Our target is a methylated-DNA--[protein]-cysteine S-methyltransferase from the Bacillaceae, a repair protein that removes alkyl groups from damaged DNA. The site we care about combines a helical surface with neighboring loops, and the binder is a nanobody.

The target sequence: MNKGFFDQVYDLVAQIPRGHVVSYSQVAGMLEQPHNARVVGWAMRQSPPERNLPSHRVVKKSGELAPGFKNQRHLLEQEGVTFDQKGRVQMKQHNWNR

The starting nanobody: QVQLVESGGGLVQAGGSLRLSCAASGFTFSKRDMGWYRQAPGKQRELVAAISPSDITYYADFVKGRFTISRGNAKNTVYLQMNSLSVEDTAVYYCATIDPESPYPVEDEYWGQGTQVTVSS

Predicted complex (target, then binder):
Amino acid sequence: MNKGFFDQVYDLVAQIPRGHVVSYSQVAGMLEQPHNARVVGWAMRQSPPERNLPSHRVVKKSGELAPGFKNQRHLLEQEGVTFDQKGRVQMKQHNWNR
Amino acid sequence: QVQLVESGGGLVQAGGSLRLSCAASGFTFSKRDMGWYRQAPGKQRELVAAISPSDITYYADFVKGRFTISRGNAKNTVYLQMNSLSVEDTAVYYCATIDPESPYPVEDEYWGQGTQVTVSS
């Protein structure tokens, strides 16, 4: 596998099933670079629009959503994702199993 | 109030070097991730390099060890040292803030006006 790290991030994110979420640190860990959650964030920011990635399925470890992603909650709710009283994804129920 | 001002671009022969600078003001520079992007005519803007407040760095694959990003937090400045330039590096280079915890741009993401780099063969 000689793909660049950003392309590896995109390929993994494309596989997140409907109704599930992962955190930035989980993506880094799945790609065997557990200290590079920040680089995962940089990759997600630069995702090519033509890939049509389910970027809404990537959340913070706590289940918090991105503040600037106005439709993220709505998109996740359409997939059956539930939230706690503080607006965080209920991670025990919806976190994608590694 | 936020300003990012790039400088250091220009015309250079292939194989040459340039050092880009980006002076930042109007936000807490020492706590923000910073990046250099480029856009060639007819192409989408692409990330060249990024640096965190703790000097964690990233370089796009096309950089191939030729560029070095650094930051001077006391001077509120981010730098890109560009060596071994080729014609394919010709582009407008932009300095920007990056929020790594959002997959989409947020309101606090700021961009400079850009500096032209032209590499002649």

Every structure and every verdict on binding here comes from calculation, not experiment. Residues are numbered sequentially along each chain, without an antibody scheme.

At the start, the target's W42 is surrounded by the binder's D33 from CDR1, A50, S52 and Y58 from CDR2, and I98 from CDR3. The target's R38, K60 and R45 form salt bridges with the binder's D33, E101 and E109, respectively, while CDR3 reaches across to the target's F69. Each design is built on the best so far, which we call the baseline, and compared with it.

## Design 1: Y58R and E109R

We begin with Y58R in CDR2 and E109R in CDR3, and predicted affinity falls. The tyrosine rests against the target's F6, V39 and W42, and the glutamate pairs with its R45. Giving up an aromatic ring and reversing a charge could each be costly, but the model cannot place this variant reliably, and we cannot separate the two.

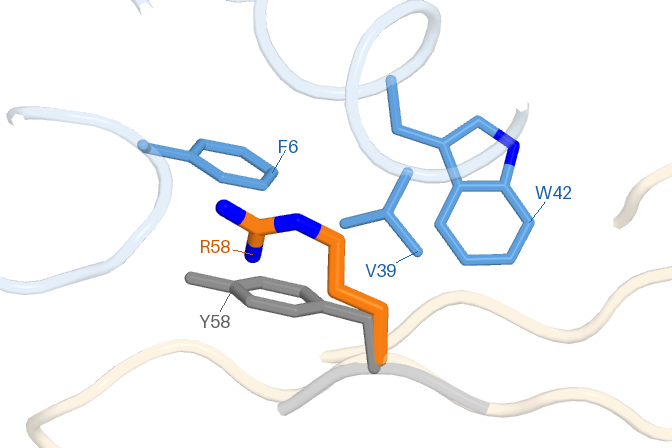
Y58R is laid onto the earlier pose, with the old side chain in gray, the new one in orange and the target's F6, V39 and W42 in blue. Each close-up shows one of several predicted models, with close polar atoms joined by dashes; the text counts only contacts that most of the models share.

## Design 2: Y104V

Y104V, in CDR3, is strongly favored by the calculation. The tyrosine touches the target's F69, and its backbone hydrogen-bonds to the target's R45. Valine keeps only the F69 contact, so the contacts alone don't explain the gain. Perhaps a compact, branched side chain fits this loop better. V104 enters the baseline.

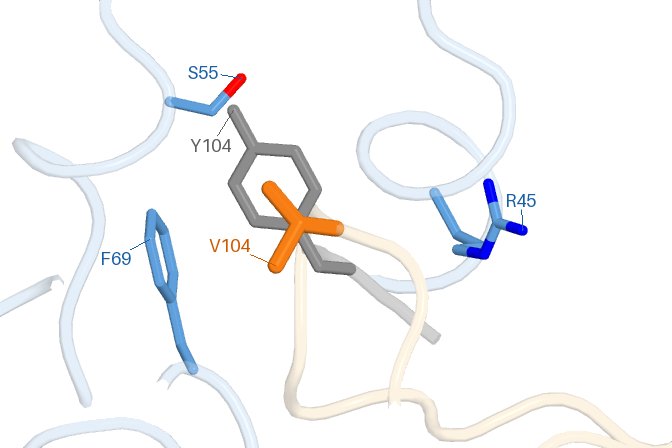
Y104V is shown with the target's R45, S55 and F69.

## Design 3: V104W

With V104W at that same position, predicted affinity falls sharply. Valine sits against the target's F69, whereas the tryptophan variant has no dependable modelled placement. Excess bulk is a reasonable guess.

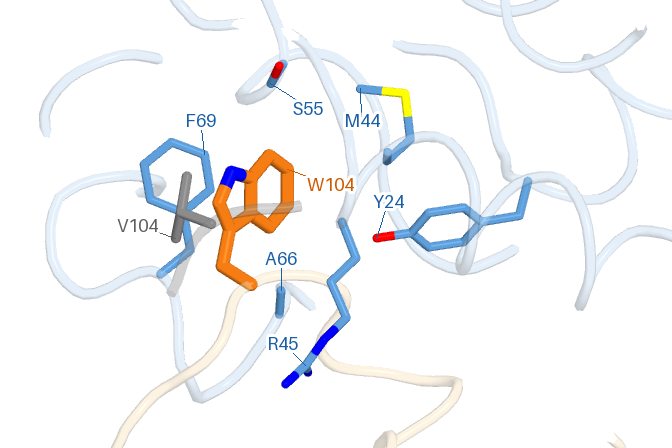
V104W appears among target residues including M44, R45 and F69.

## Design 4: I98V

Trimming a CDR3 side chain with I98V is expected to hurt. Both residues touch the target's W42, but the backbone of the binder's E101 loses its hydrogen bond to the target's Y24. Isoleucine's extra carbon may help seat the rest of the loop.

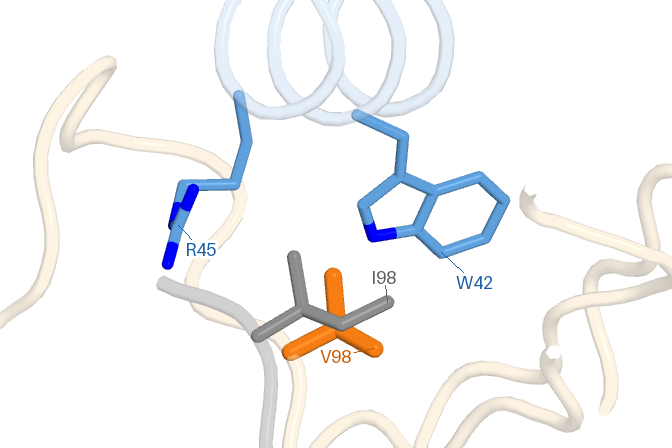
I98V is drawn beside the target's W42 and R45.

## Design 5: P103H

P103H, also in CDR3, makes the nanobody much less likely to bind, by the model. Proline nestles against the target's M44, S55 and F69. Histidine keeps these, adds the target's Y24 and V58, and hydrogen-bonds to Y24 and the S55 backbone. The binder's S102 also gains a bond to the backbone of the target's P67. So extra contacts need not mean a better design: burying a polar ring, or losing proline's stiffness, may cost more than they return.

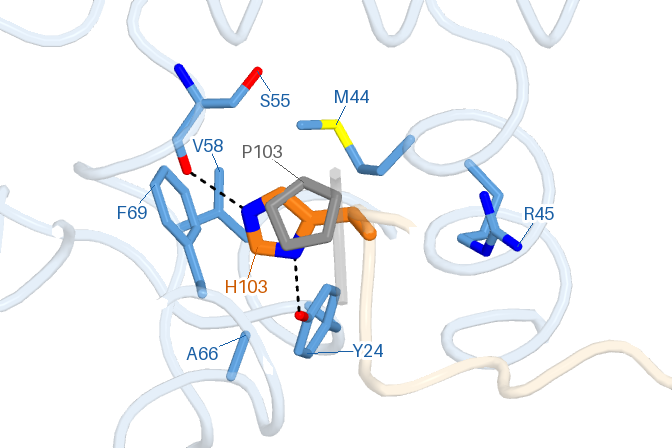
P103H is seen with target residues including Y24, M44, S55 and F69.

## Design 6: S102V and E109D

The CDR3 pair S102V and E109D is disfavored by the calculation. Serine only grazes the target, while valine leans on its R45, A66 and G68, and aspartate preserves the R45 salt bridge. The binder's L47, P100 and V104 gain contacts, though its Y37 stops resting on the target's Q46. These shifts offer no clear explanation, and neither replacement can be singled out.

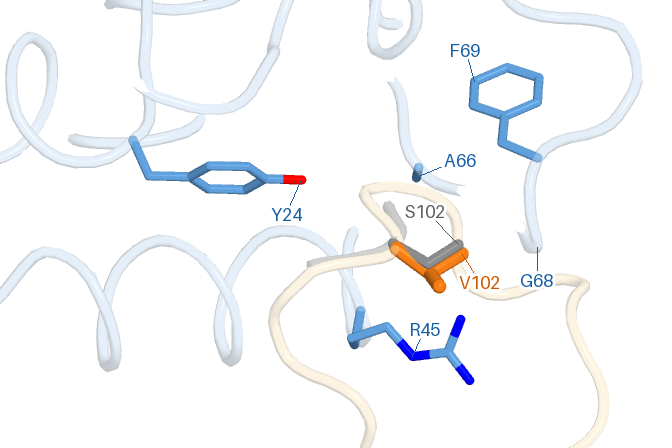
S102V is shown near the target's R45, A66 and G68.

## Design 7: V104M

V104M brings a large fall in predicted affinity. Methionine meets the target's F69 just as valine does, so being hydrophobic is apparently not enough. Its long, flexible chain may steady CDR3 less well.

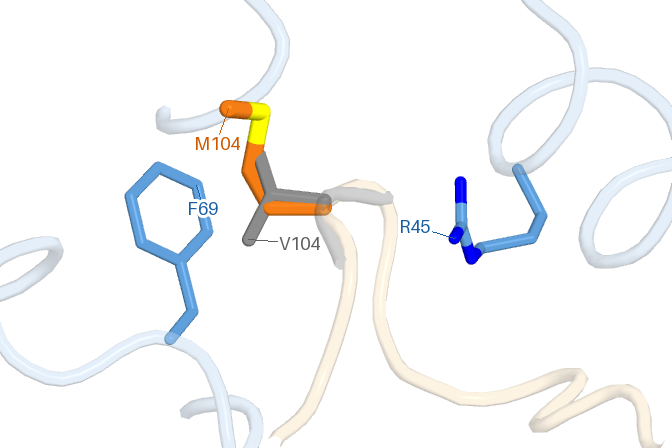
V104M appears with the target's R45 and F69.

## Design 8: P100Q

Next comes P100Q in CDR3, and the model finds binding less likely. Glutamine retains proline's contact with the target's R38, and the binder's E109 gains packing against the target's R45. With no contact lost, we might suspect that proline's constraint on the backbone is what matters.

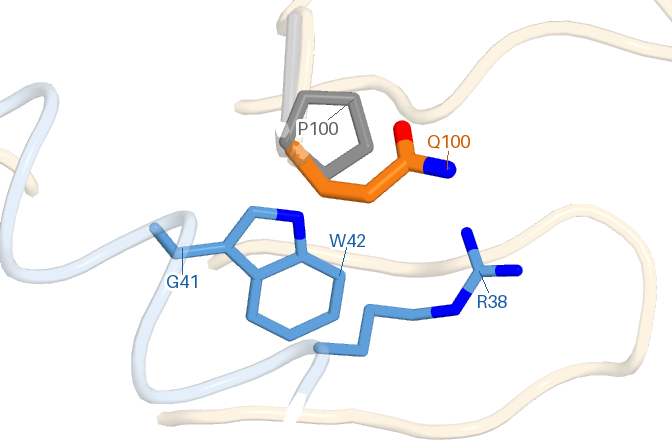
P100Q is drawn with the target's R38, G41 and W42.

## Design 9: Y58W and E109Q

Together, Y58W in CDR2 and E109Q in CDR3 are expected to hurt badly. Tryptophan still reaches the target's F6 and W42 but loses its V39. Glutamine reduces the salt bridge with the target's R45 to a hydrogen bond, although the backbones of the binder's D99 and V104 now bond to that arginine too. Poorer ring fit, lost charge or both could be responsible.

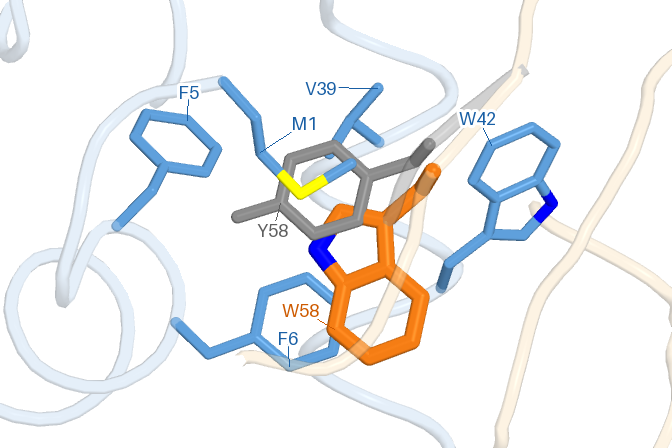
Y58W is seen among target residues including F6, V39 and W42.

## Design 10: S52V and V106L

The calculation strongly disfavors combining S52V in CDR2 with V106L in CDR3. In the baseline, the serine lies against the target's R38 and the valine against its G68. Both replacements add bulk, which might crowd the interface, but the new pose is too uncertain to tell.

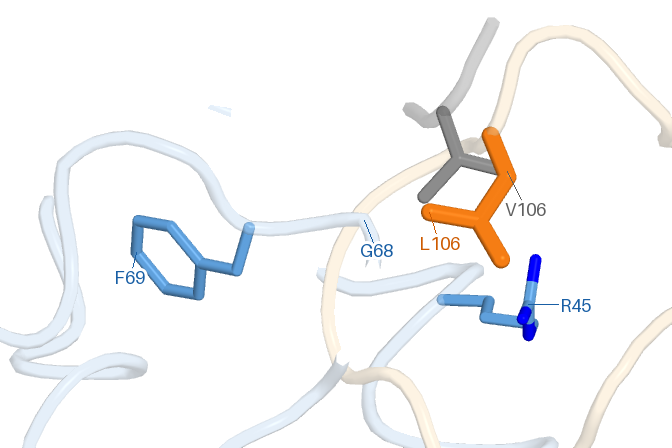
V106L is shown with the target's R45, G68 and F69.

## Design 11: T57I and E101D

With T57I in CDR2 and E101D in CDR3, predicted affinity rises. Position 57 only brushes the target's W42, before and after. The shorter aspartate keeps the packing and salt bridge with the target's K60, but not the backbone hydrogen bond to its Y24. The contacts don't account for the gain or tell us which replacement earns it. Both join V104 in the baseline.

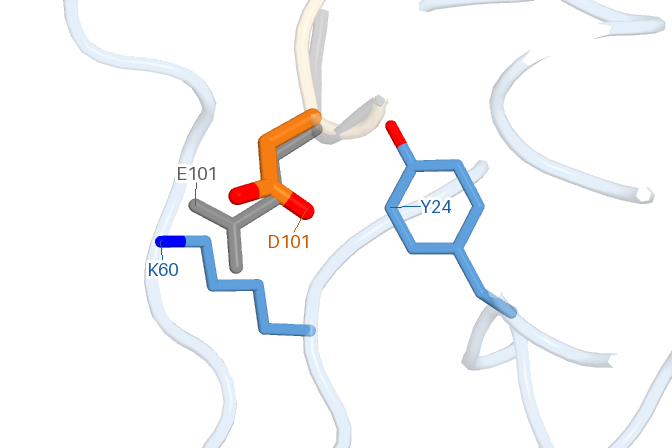
E101D appears beside the target's Y24 and K60.

## Design 12: P103H and V104E

Pairing P103H with V104E in CDR3 sends predicted affinity steeply down. Histidine again spreads across more of the target, hydrogen-bonding to its Y24 and S55 backbone, while glutamate takes valine's place against its F69. Since histidine was already heavily disfavored alone, this says little about the glutamate.

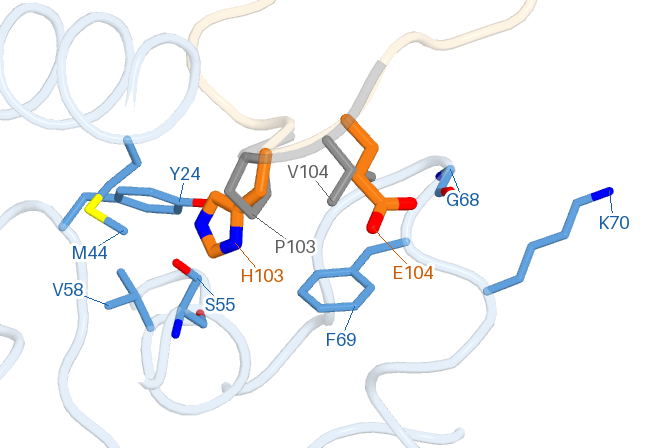
P103H and V104E are drawn with target residues including Y24, S55 and F69.

## Design 13: V104E

V104E by itself is also strongly disfavored by the calculation. Contact with the target's F69 persists, but a carboxylate is a poor partner for a nonpolar ring. Valine now outranks tyrosine, tryptophan, methionine and glutamate, which suggests that size and shape matter beyond charge.

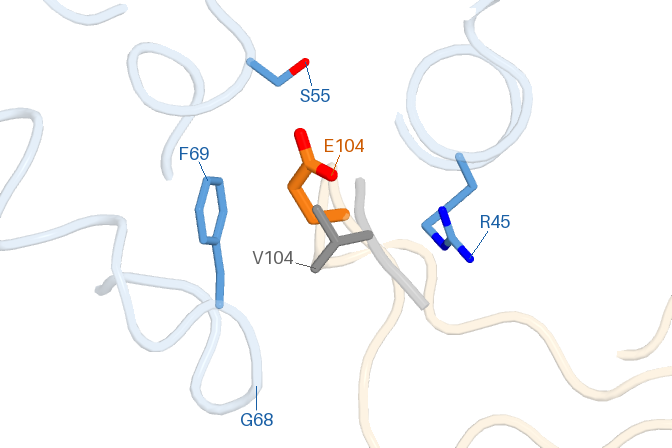
V104E is shown with the target's R45, S55, G68 and F69.

## Design 14: E109R

On its own, E109R makes binding far less likely, by the model. The salt bridge from CDR3 to the target's R45 gives way to two positive charges close together. The binder's I98 gains contact with R45, and its P103 backbone bonds to the target's S55, but repulsion and the lost pairing probably outweigh these.

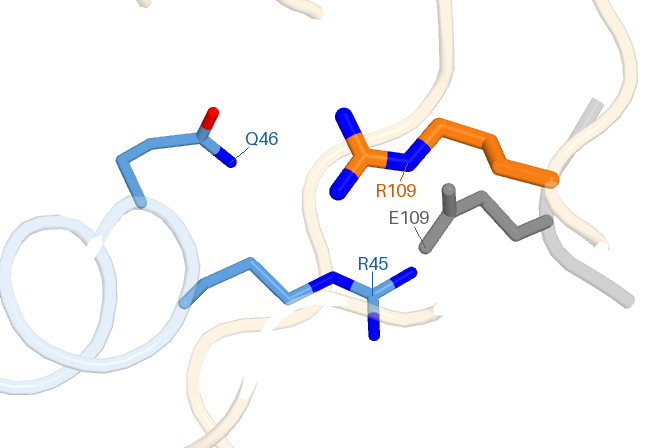
E109R appears with the target's R45 and Q46, the old binder laid onto the new pose.

## Design 15: D99P

D99P, in CDR3, is expected to help. Aspartate has no consistent contact with the target, while proline settles against its R45. Farther along, the binder's D101 and S102 now touch the target's P67, and S102 hydrogen-bonds to its backbone. Proline may both add contact surface and hold the loop in a suitable shape. We carry it into the baseline.

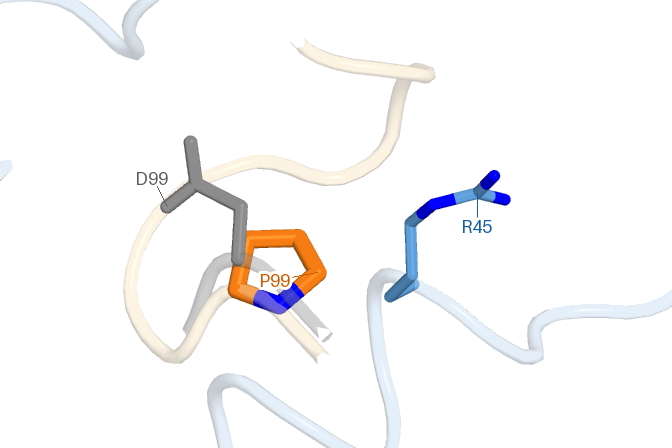
D99P is drawn beside the target's R45.

## Design 16: A50K

Predicted affinity falls a long way with A50K in CDR2. Lysine, like alanine, touches the target's W42, but the binder's I98 shifts from that ring to the target's R45, and the binder's S102 loses its hold on the target's P67. The long, charged chain seems to disturb packing that a methyl group allows.

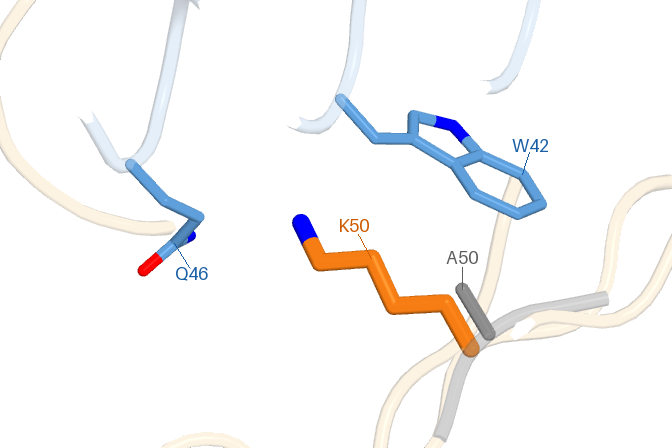
A50K is seen with the target's W42 and Q46.

## Design 17: I56V

I56V in CDR2 leaves predicted affinity essentially unchanged. Isoleucine touches the target's R38 and W42, and valine only W42, so this particular arginine contact looks dispensable. The baseline keeps isoleucine.

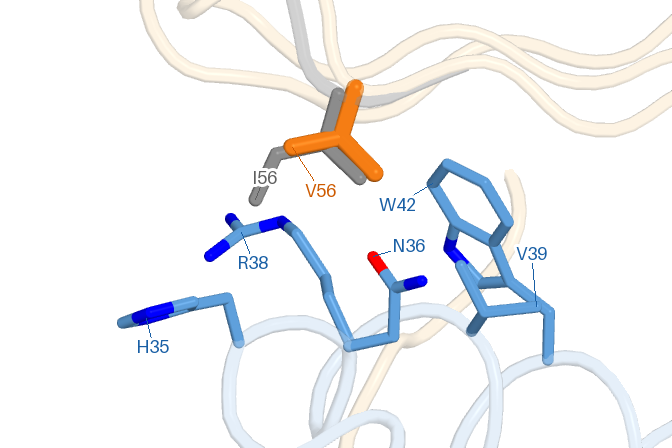
I56V appears among target residues including R38, V39 and W42.

## Design 18: P100Q

Tried again on the current baseline, P100Q is still disfavored by the calculation. Glutamine keeps the contact with the target's R38 and this time adds a hydrogen bond to it. Proline's rigidity is plausibly worth more than that bond.

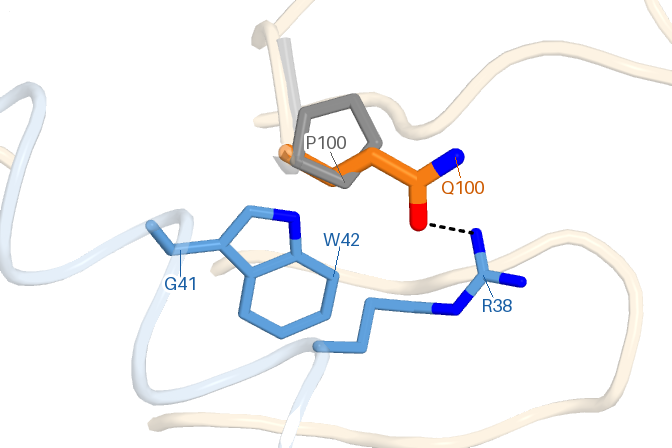
P100Q is shown beside the target's R38, G41 and W42.

## The resulting nanobody

The best overall is design 15, which carries T57I, D99P, E101D and Y104V. The calculation strongly favors it over the start and models its interface with confidence.

Its sequence: QVQLVESGGGLVQAGGSLRLSCAASGFTFSKRDMGWYRQAPGKQRELVAAISPSDIIYYADFVKGRFTISRGNAKNTVYLQMNSLSVEDTAVYYCATIPPDSPVPVEDEYWGQGTQVTVSS

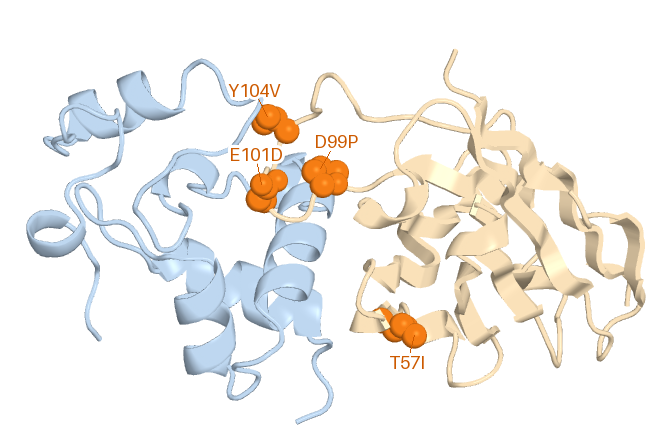
The whole final complex has the target in pale blue, the binder in pale orange and the side chains that differ from the start as orange spheres.

So what does this target want from a binder? Around its W42, the predictions favor close packing, with a small A50, an isoleucine at 98 and the original Y58, although that tyrosine is only ever replaced alongside another residue. The binder's position 56 accepts either isoleucine or valine.

For the target's R38, K60 and R45, the favored design supplies acidic partners at 33, 101 and 109. The evidence is clearest at 109, while the role of D33 rests on modelled contacts alone.

Along CDR3, the predictions favor compact, constrained residues: prolines at 99 and 100 against the target's arginines, then proline at 103 and valine at 104 against its F69. They argue against lysine at 50, a positive charge at 109, longer or bulkier side chains at 104, and trading the prolines at 100 or 103 for extra hydrogen bonds.